# Fitting a nanobody to the small subunit of acetolactate synthase

How does a protein grip a surface that offers mostly small, greasy side chains and a stretch of bare backbone? Nonpolar groups need a close fit, while backbone groups need hydrogen-bond partners at suitable angles. Our site, a helix lying beside a strand on the acetolactate synthase small subunit from Actinomycetes, poses both problems at once.

Here is the target: MTRHSLSLLLRNEPGALARIVVLFSSRGVDVESLSLAPVERGDLSRLDVVVDLQAGRTVVQLIKQLGRVVDVKNVVDRTHDEALELGA

And here is the starting nanobody: EVQLVESGGGLVQPGRSLTLSCAASGFNSEYYLWGWYRQAPGKQRELVAAIFEHIEIYADSVKGRFTISRDNAKNSIYLQMNSLRPEDTALYYCARFDLNSEGPATFVWGQGTQVTVSS

Predicted structure:
């Protein structure tokens, strides 16, 4: 398994969160943690997620799938940001 | 049709604990997201905590202080709220989002239970 940190920007709509959780479950994505925080725009929230992907699965494919979810505005792979913090 | 009934709200001092309960009645879907949302006056409704199967979701502001749990035998979820702060003051709603329908996704909301944290 490989660990990845993702940040999603989504509309403050319970259906958006529900669709994301179902996508993780249906794709066999092992979720280690999830947290949701509002952004300055009151209609948006940032969902921070840490996932473990089975061997042979790519985070690029997962990001593409997440980006097609209704009310998801952006998906960012933060895994490299965590690795770069080691140099600080 | 599913109905949700909340209980457990009240007035407490900062640093104290409360447990909210939400029981569902009626027909149940097999796949649903079930959780707690809150709304303070003049603010938008926000997620507090939710559960789907084994996955638990928490707002950053409550992570480490609140714990959601589910009892399938009682068809209920609970929110254990520890180390309460004045900013946790809000009307707390139980909500369930059913994902098995072939049509548009549906929400069921409770009436809400007031939590007030004040010294």
């Amino acid at each position: 398994m490989t660990r990845h940190s993702l940040s999603l920007l989504l509309r403050n709509e319970p259906g958006a969160l529900a669709r994301i959780v179902v996508l993780f479950s249906s794709r066999g994505v092992d979720v280690e943690s999830l947290s949701l925080a509002p952004v300055e725009r009151g209609d948006l929230s940032r969902l921070d997620v840490v996932v473990d992907l089975q061997a042979g699965r790519t985070v690029v494919q997962l990001i593409k799938q997440l980006g097609r979810v209704v009310d998801v505005k952006n998906v960012v792979d933060r895994t490299h940001d965590e690795a770069l913090e080691l140099g600080a | 049709e599913v109905q949700l009934v909340e209980s457990g709200g009240g007035l407490v001092q900062p640093g104290r604990s409360l447990t909210l309960s939400c029981a569902a009645s009626g027909f149940n879907s097999e796949y649903y997201l079930w959780g707690w949302y809150r709304q303070a006056p003049g603010k938008q409704r926000e997620l507090v905590a939710a559960i789907f199967e084994h996955i638990e979701i928490y707002a950053d502001s409550v992570k480490g202080r609140f714990t959601i749990s589910r009892d399938n035998a009682k068809n209920s979820i609970y929110l254990q709220m520890n180390s309460l702060r004045p900013e946790d003051t809000a009307l707390y709603y139980c909500a369930r989002f059913d994902l098995n329908s072939e049509g548009p996704a549906t929400f069921v909301w409770g009436q809400g239970t007031q939590v007030t944290v004040s010294s």

Every structure and every verdict on binding here comes from prediction, and none from experiment. Residues are numbered sequentially along each chain, not by an antibody scheme.

At the start, binder L33, F52, F97, L99 and F107 cover the target helix from P14 to V22. Binder I57 bridges helix and strand, while binder Y58 and D60 make backbone hydrogen bonds with target L36. Each mutant is built on the best design so far, which we call the baseline, and is judged against it.

## 1. Y32E, F97I, P104L

We begin with Y32E in the binder's CDR1 loop and F97I and P104L in CDR3, which together are expected to hurt. Of the original residues, only F97 has a steady contact, resting its ring on target G15 and A18. The mutant cannot be placed on the target with confidence, so we cannot see which edit matters. We keep the starting design.

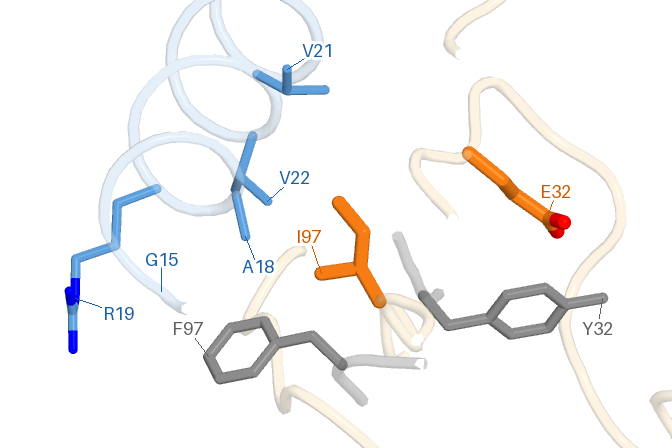
Binder edits F97I and Y32E with target G15, A18, R19, V21 and V22, with old side chains in gray, new ones in orange and target residues in blue. In every panel, a dashed line is a polar contact in that particular model; the text follows the consensus of the predictions, so the two can differ.

## 2. T106S, F107Y

With T106S and F107Y in CDR3, the nanobody is predicted to bind more tightly. Binder position 106 has no lasting contact before or after. Tyrosine at 107 keeps the ring against target P14 and adds a hydrogen bond to the backbone of G15. The start of a helix often has unpaired backbone groups, so the new hydroxyl is a plausible contributor, though the edits are not separated. This mutant becomes the baseline.

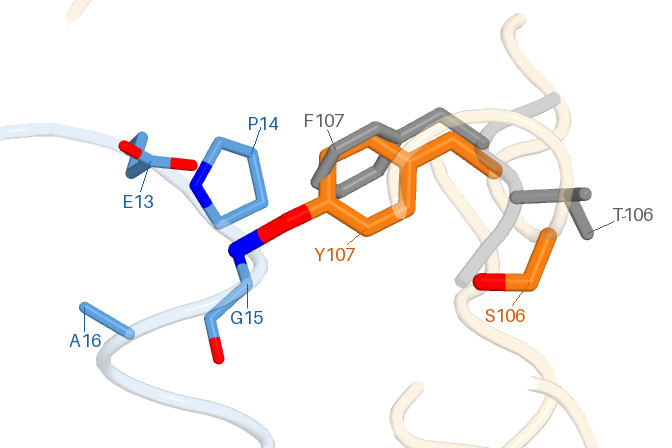
Binder edits F107Y and T106S with target E13, P14, G15 and A16.

## 3. L33Q, I55V, L99I

For L33Q, I55V and L99I, the predicted effect is strongly negative. In the baseline, binder L33 lies against target L17 and A18, I55 against V31 and L34, and L99 against A18 and V22. No reliable complex emerges for the mutant. Burying a polar glutamine among those hydrocarbons may be costly, but the other edits reshape nonpolar contacts too.

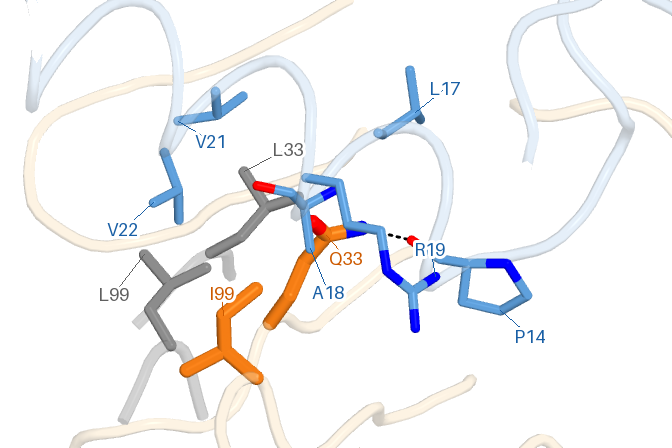
Binder edits L33Q and L99I with the target helix, including L17, A18 and V22.

## 4. E56V, I57L, F97M

Next come E56V, I57L and F97M, and this mutant is predicted to bind more weakly. Binder position 56 only grazes target L34 either way. Leucine at 57 keeps target L17 and L34 and adds S35, while methionine at 97 shifts from G15 and A18 to P14 and G15. Binder L33 also loses target L17. Poorer packing along the helix may outweigh the new contacts.

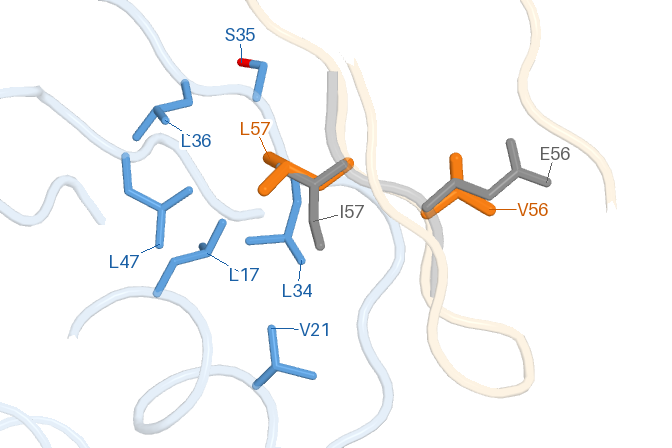
Binder edits I57L and E56V with target L17, V21, L34, S35 and L36.

## 5. L33F, Y107L

Pairing L33F with Y107L leaves predicted binding about the same. The larger phenylalanine holds target L17 and A18 and reaches V21. Leucine at 107 stays on target P14 but cannot make the hydrogen bond to G15. Elsewhere, binder I55 gains target V21 and binder L99 loses A18. Perhaps the gains and losses cancel, and the baseline stands.

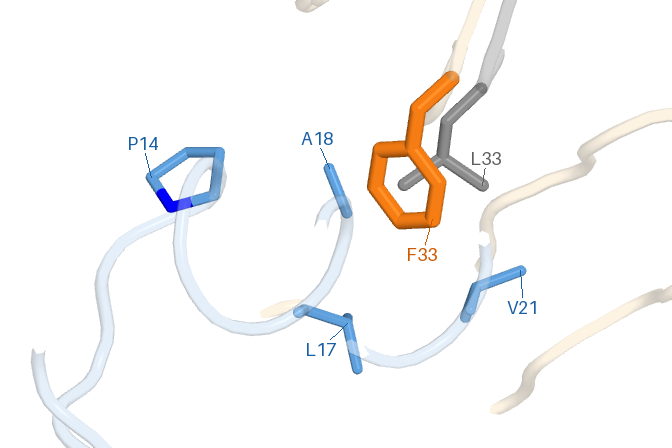
Binder edit L33F with target P14, L17, A18 and V21.

## 6. E53R, F97I, Y107F

Together, E53R, F97I and Y107F are expected to hurt badly. Binder E53 hydrogen-bonds to target S25 in the baseline, and arginine is longer and opposite in charge. The other edits remove the ring over target G15 and A18 and the hydroxyl at binder position 107. The modelled arrangement is too uncertain for us to divide the blame.

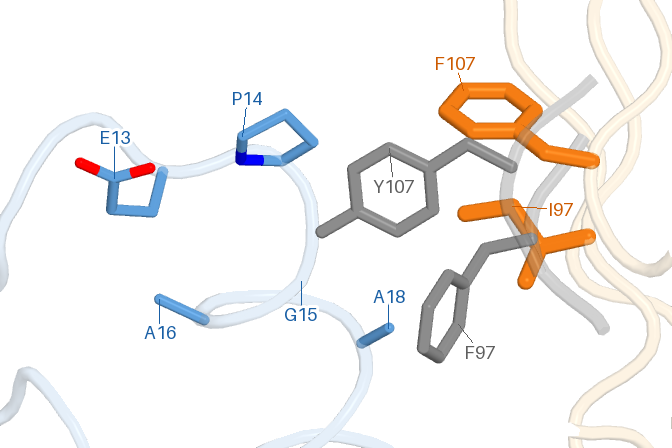
Binder edits F97I and Y107F with target E13, P14, G15 and A18.

## 7. L33Y, F52I, L99M

A mutant carrying L33Y, F52I and L99M is predicted to bind far more weakly. All the original side chains face the target helix, with binder F52 lying on V21 and S25. Adding bulk and a hydroxyl at 33 while reshaping the other positions may spoil the fit, but we have no dependable structure to check that against.

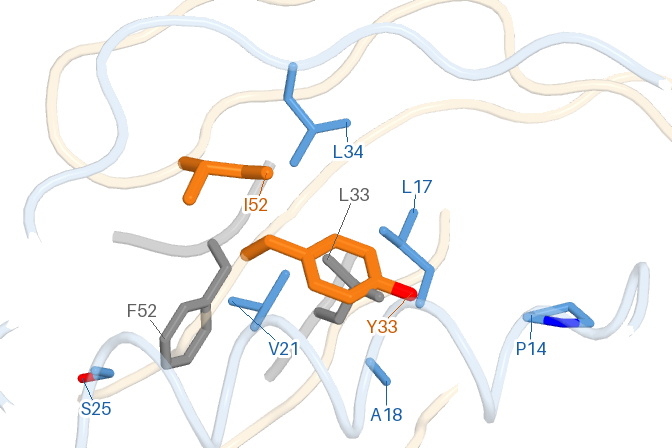
Binder edits L33Y and F52I with target L17, A18, V21 and S25.

## 8. I57L, Y58P, L99F

Now take I57L, Y58P and L99F, whose predicted effect is negative by a wide margin. In the baseline, binder I57 and L99 supply nonpolar packing, and the backbone of Y58 pairs with that of target L36. Proline lacks an amide hydrogen and sits poorly in most strands, so it is a natural suspect. That remains an inference, since the edits arrive together and the mutant's placement is unresolved.

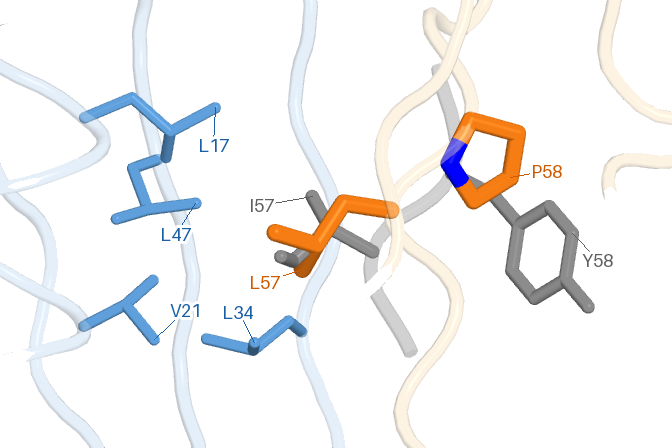
Binder edits I57L and Y58P with target L17, V21, L34 and L47.

## 9. F52L, L99V, Y107L

The edits F52L, L99V and Y107L are expected to make little difference. Each smaller side chain keeps part of its job: L52 holds target V21 but loses S25, V99 holds V22 but loses A18, and L107 holds P14 without the bond to G15. Binder I55 picks up target V21, which may compensate. Once again, that hydrogen bond looks dispensable in some combinations. We carry none of these edits forward.

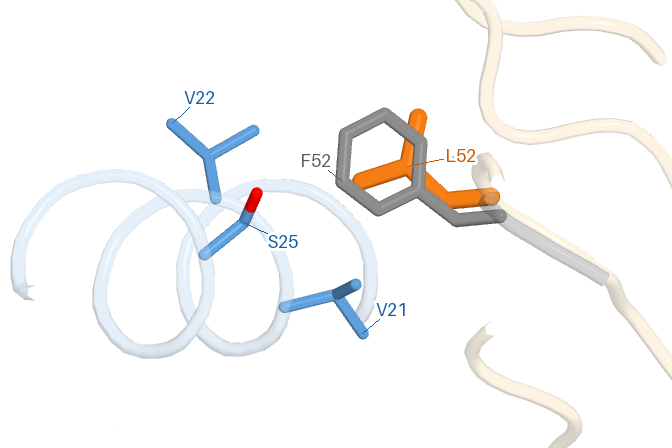
Binder edit F52L with target V21, V22 and S25.

## 10. I55L, I57L, A59W

Within CDR2, the combination of I55L, I57L and A59W is expected to hurt. The baseline isoleucines cover target L17, V31 and L34 between them, and binder A59 just brushes L36. The mutant yields no trustworthy complex. Tryptophan may crowd the strand, or the leucines may branch in less suitable places.

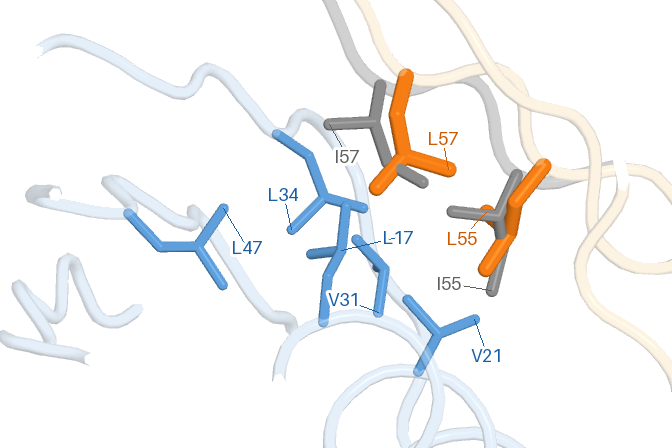
Binder edits I57L and I55L with target L17, V21, V31 and L34.

## 11. L33V, F52W, Y107L

With L33V, F52W and Y107L, the nanobody is predicted to bind much more weakly. Its new contacts cannot be read with confidence. We have seen Y107L in mutants with no net change, so suspicion leans toward shortening the side chain on target L17 and A18, or enlarging the one on V21 and S25.

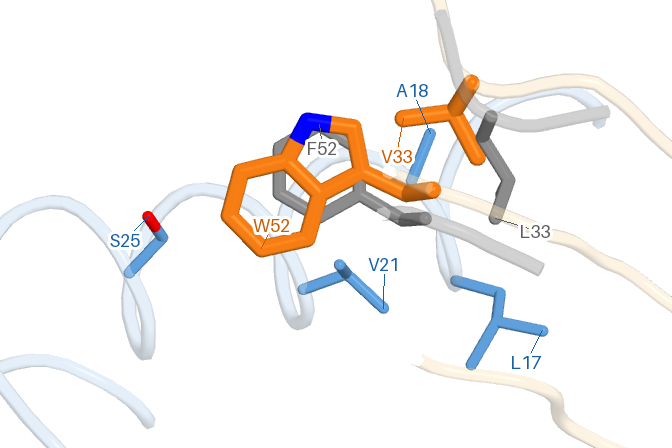
Binder edits F52W and L33V with target L17, A18, V21 and S25.

## 12. L99A, G103T

The predicted effect of L99A and G103T, both in CDR3, is positive. Alanine gives up leucine's packing on target A18 and only skims V22, while binder Y31 now settles against V22. Position 103 has no steady contact as either residue. A smaller residue at 99 may make room for Y31, or replacing glycine may stiffen the loop, but the contacts do not settle it. Both edits join the baseline.

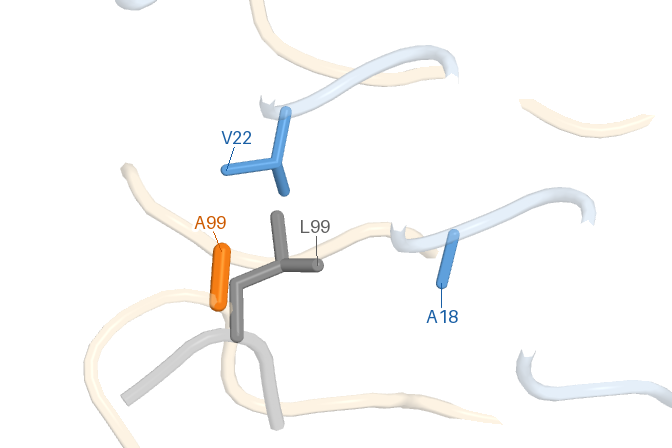
Binder edit L99A with target A18 and V22.

## 13. I57V, T103Y, P104E

After I57V, T103Y and P104E, predicted binding is essentially unchanged. The shorter valine keeps target L17 and L34 but no longer reaches V21. Binder Y103 finds no steady partner, E104 brings its negative charge near target E13, and binder Y31 loses V22. These look like small liabilities, so the contacts do not explain the tie. The baseline stays.

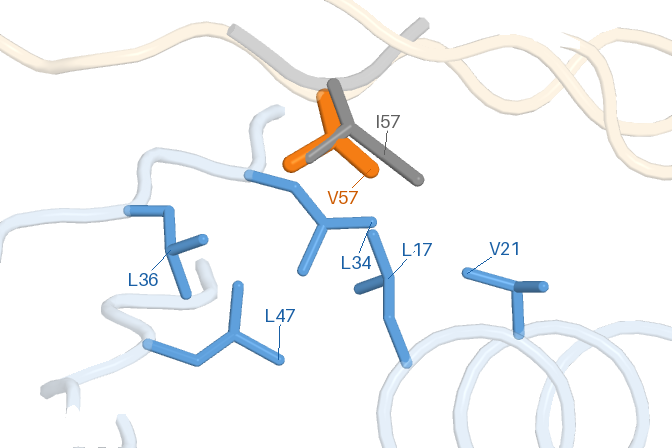
Binder edit I57V with target L17, V21, L34 and L36.

## 14. E53Q, E56L, I57L

Here we have E53Q, E56L and I57L, and the predicted effect is negative. Glutamine preserves the hydrogen bond to target S25, and position 56 still hardly meets L34. Leucine at 57 trades target V21 for S35, and binder Y31 comes off V22. Every mutant containing I57L has fared worse, which suggests that this spot prefers the beta-branching of isoleucine or valine, although I57L never appears alone.

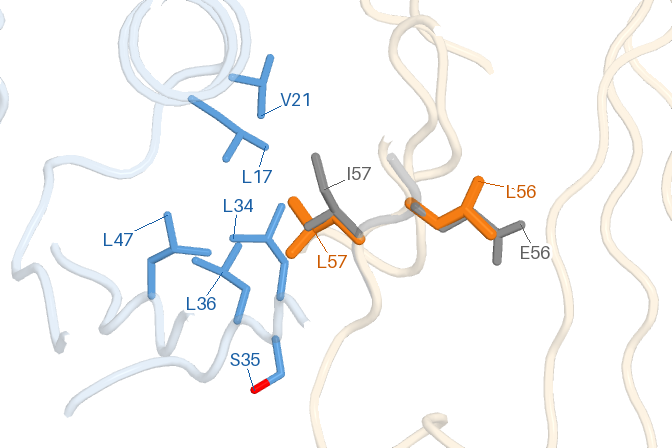
Binder edits I57L and E56L with target L17, V21, L34 and S35.

## 15. N28T, E56K, F97I

Combining N28T, E56K and F97I is expected to help. Binder position 28 makes no steady contact, and K56 only brushes target L34, as the glutamate does. In this baseline F97 rests on target A18, whereas isoleucine reaches P14 as well. Binder Y37 also gains P14, and A99 closes onto A18 and V22.

Recall that F97I appears in mutants 1 and 6, both predicted to be weaker. Its companions and the surrounding loop differ here, so those results are no verdict on the edit itself. This mutant is our new baseline.

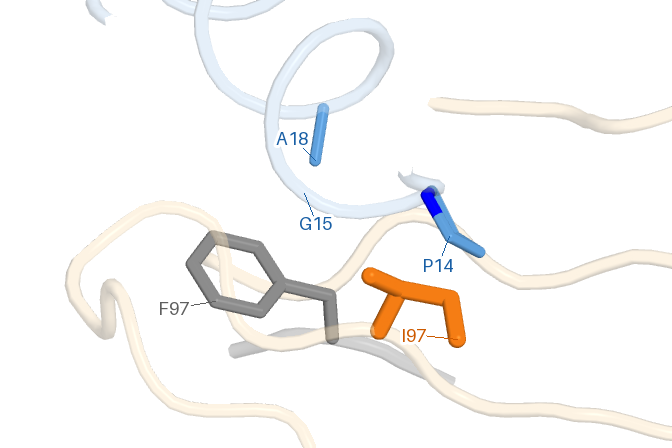
Binder edit F97I with target P14, G15 and A18.

## 16. S101D, E102L, A105S

With S101D, E102L and A105S in CDR3, the design is predicted to bind more tightly. Binder E102 only grazes target R19 and V70, but leucine packs against R19, plausibly along the arginine's hydrocarbon stem. D101 loses the backbone hydrogen bond that serine makes to R19, and position 105 remains without a steady contact. Binder F52 also loses target S25, and A99 loses A18 and V22. The leucine may offset these losses, though the contacts explain the gain only partly. We keep all three edits.

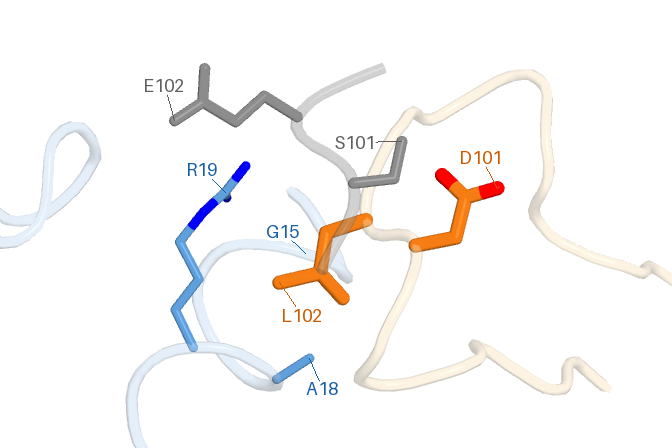
Binder edits E102L and S101D with target G15, A18 and R19, with the old binder laid onto the new pose.

## What this target asks of a binder

Mutant 16 is the best design overall, with a confidently modelled interface, and it is predicted to bind far more tightly than the start. It carries N28T, E56K, F97I, L99A, S101D, E102L, G103T, A105S, T106S and F107Y.

Its sequence is: EVQLVESGGGLVQPGRSLTLSCAASGFTSEYYLWGWYRQAPGKQRELVAAIFEHIKIYADSVKGRFTISRDNAKNSIYLQMNSLRPEDTALYYCARIDANDLTPSSYVWGQGTQVTVSS

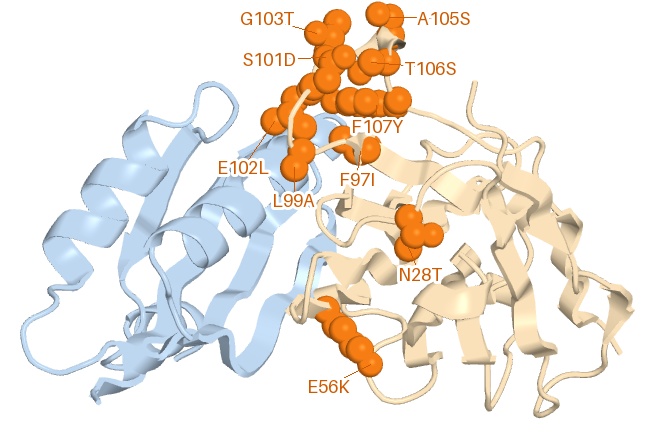
The whole final complex, with the target in pale blue, the binder in pale orange and side chains that differ from the start as orange spheres.

The predictions favor a fitted nonpolar cover for the target helix. Binder L33 sits on target L17 and A18, binder L47 on L17 and L36, and F52 on V21 and V22, while binder Y37, I97, Y107 and W109 gather around target P14. Along the strand, they favor a beta-branched residue at binder position 57, isoleucine at 55, and intact backbone pairing from Y58 and D60 to the target's L34–L36 stretch.

Polar groups fit where they have partners. Binder E53 bonds to target S25, and Y107 to E13 and the G15 backbone, though leucine at 107 is tolerated in some combinations. In CDR3, the favored design has a small residue at 99 and a nonpolar one at 102, against target R19.

The predictions argue against proline at binder position 58, leucine at 57 and polar groups at 33. They also advise care in reshaping several helix-facing side chains at once, which brings ties at best and often large losses. Because every mutant combines edits, each of these preferences is an inference that may depend on the neighboring residues.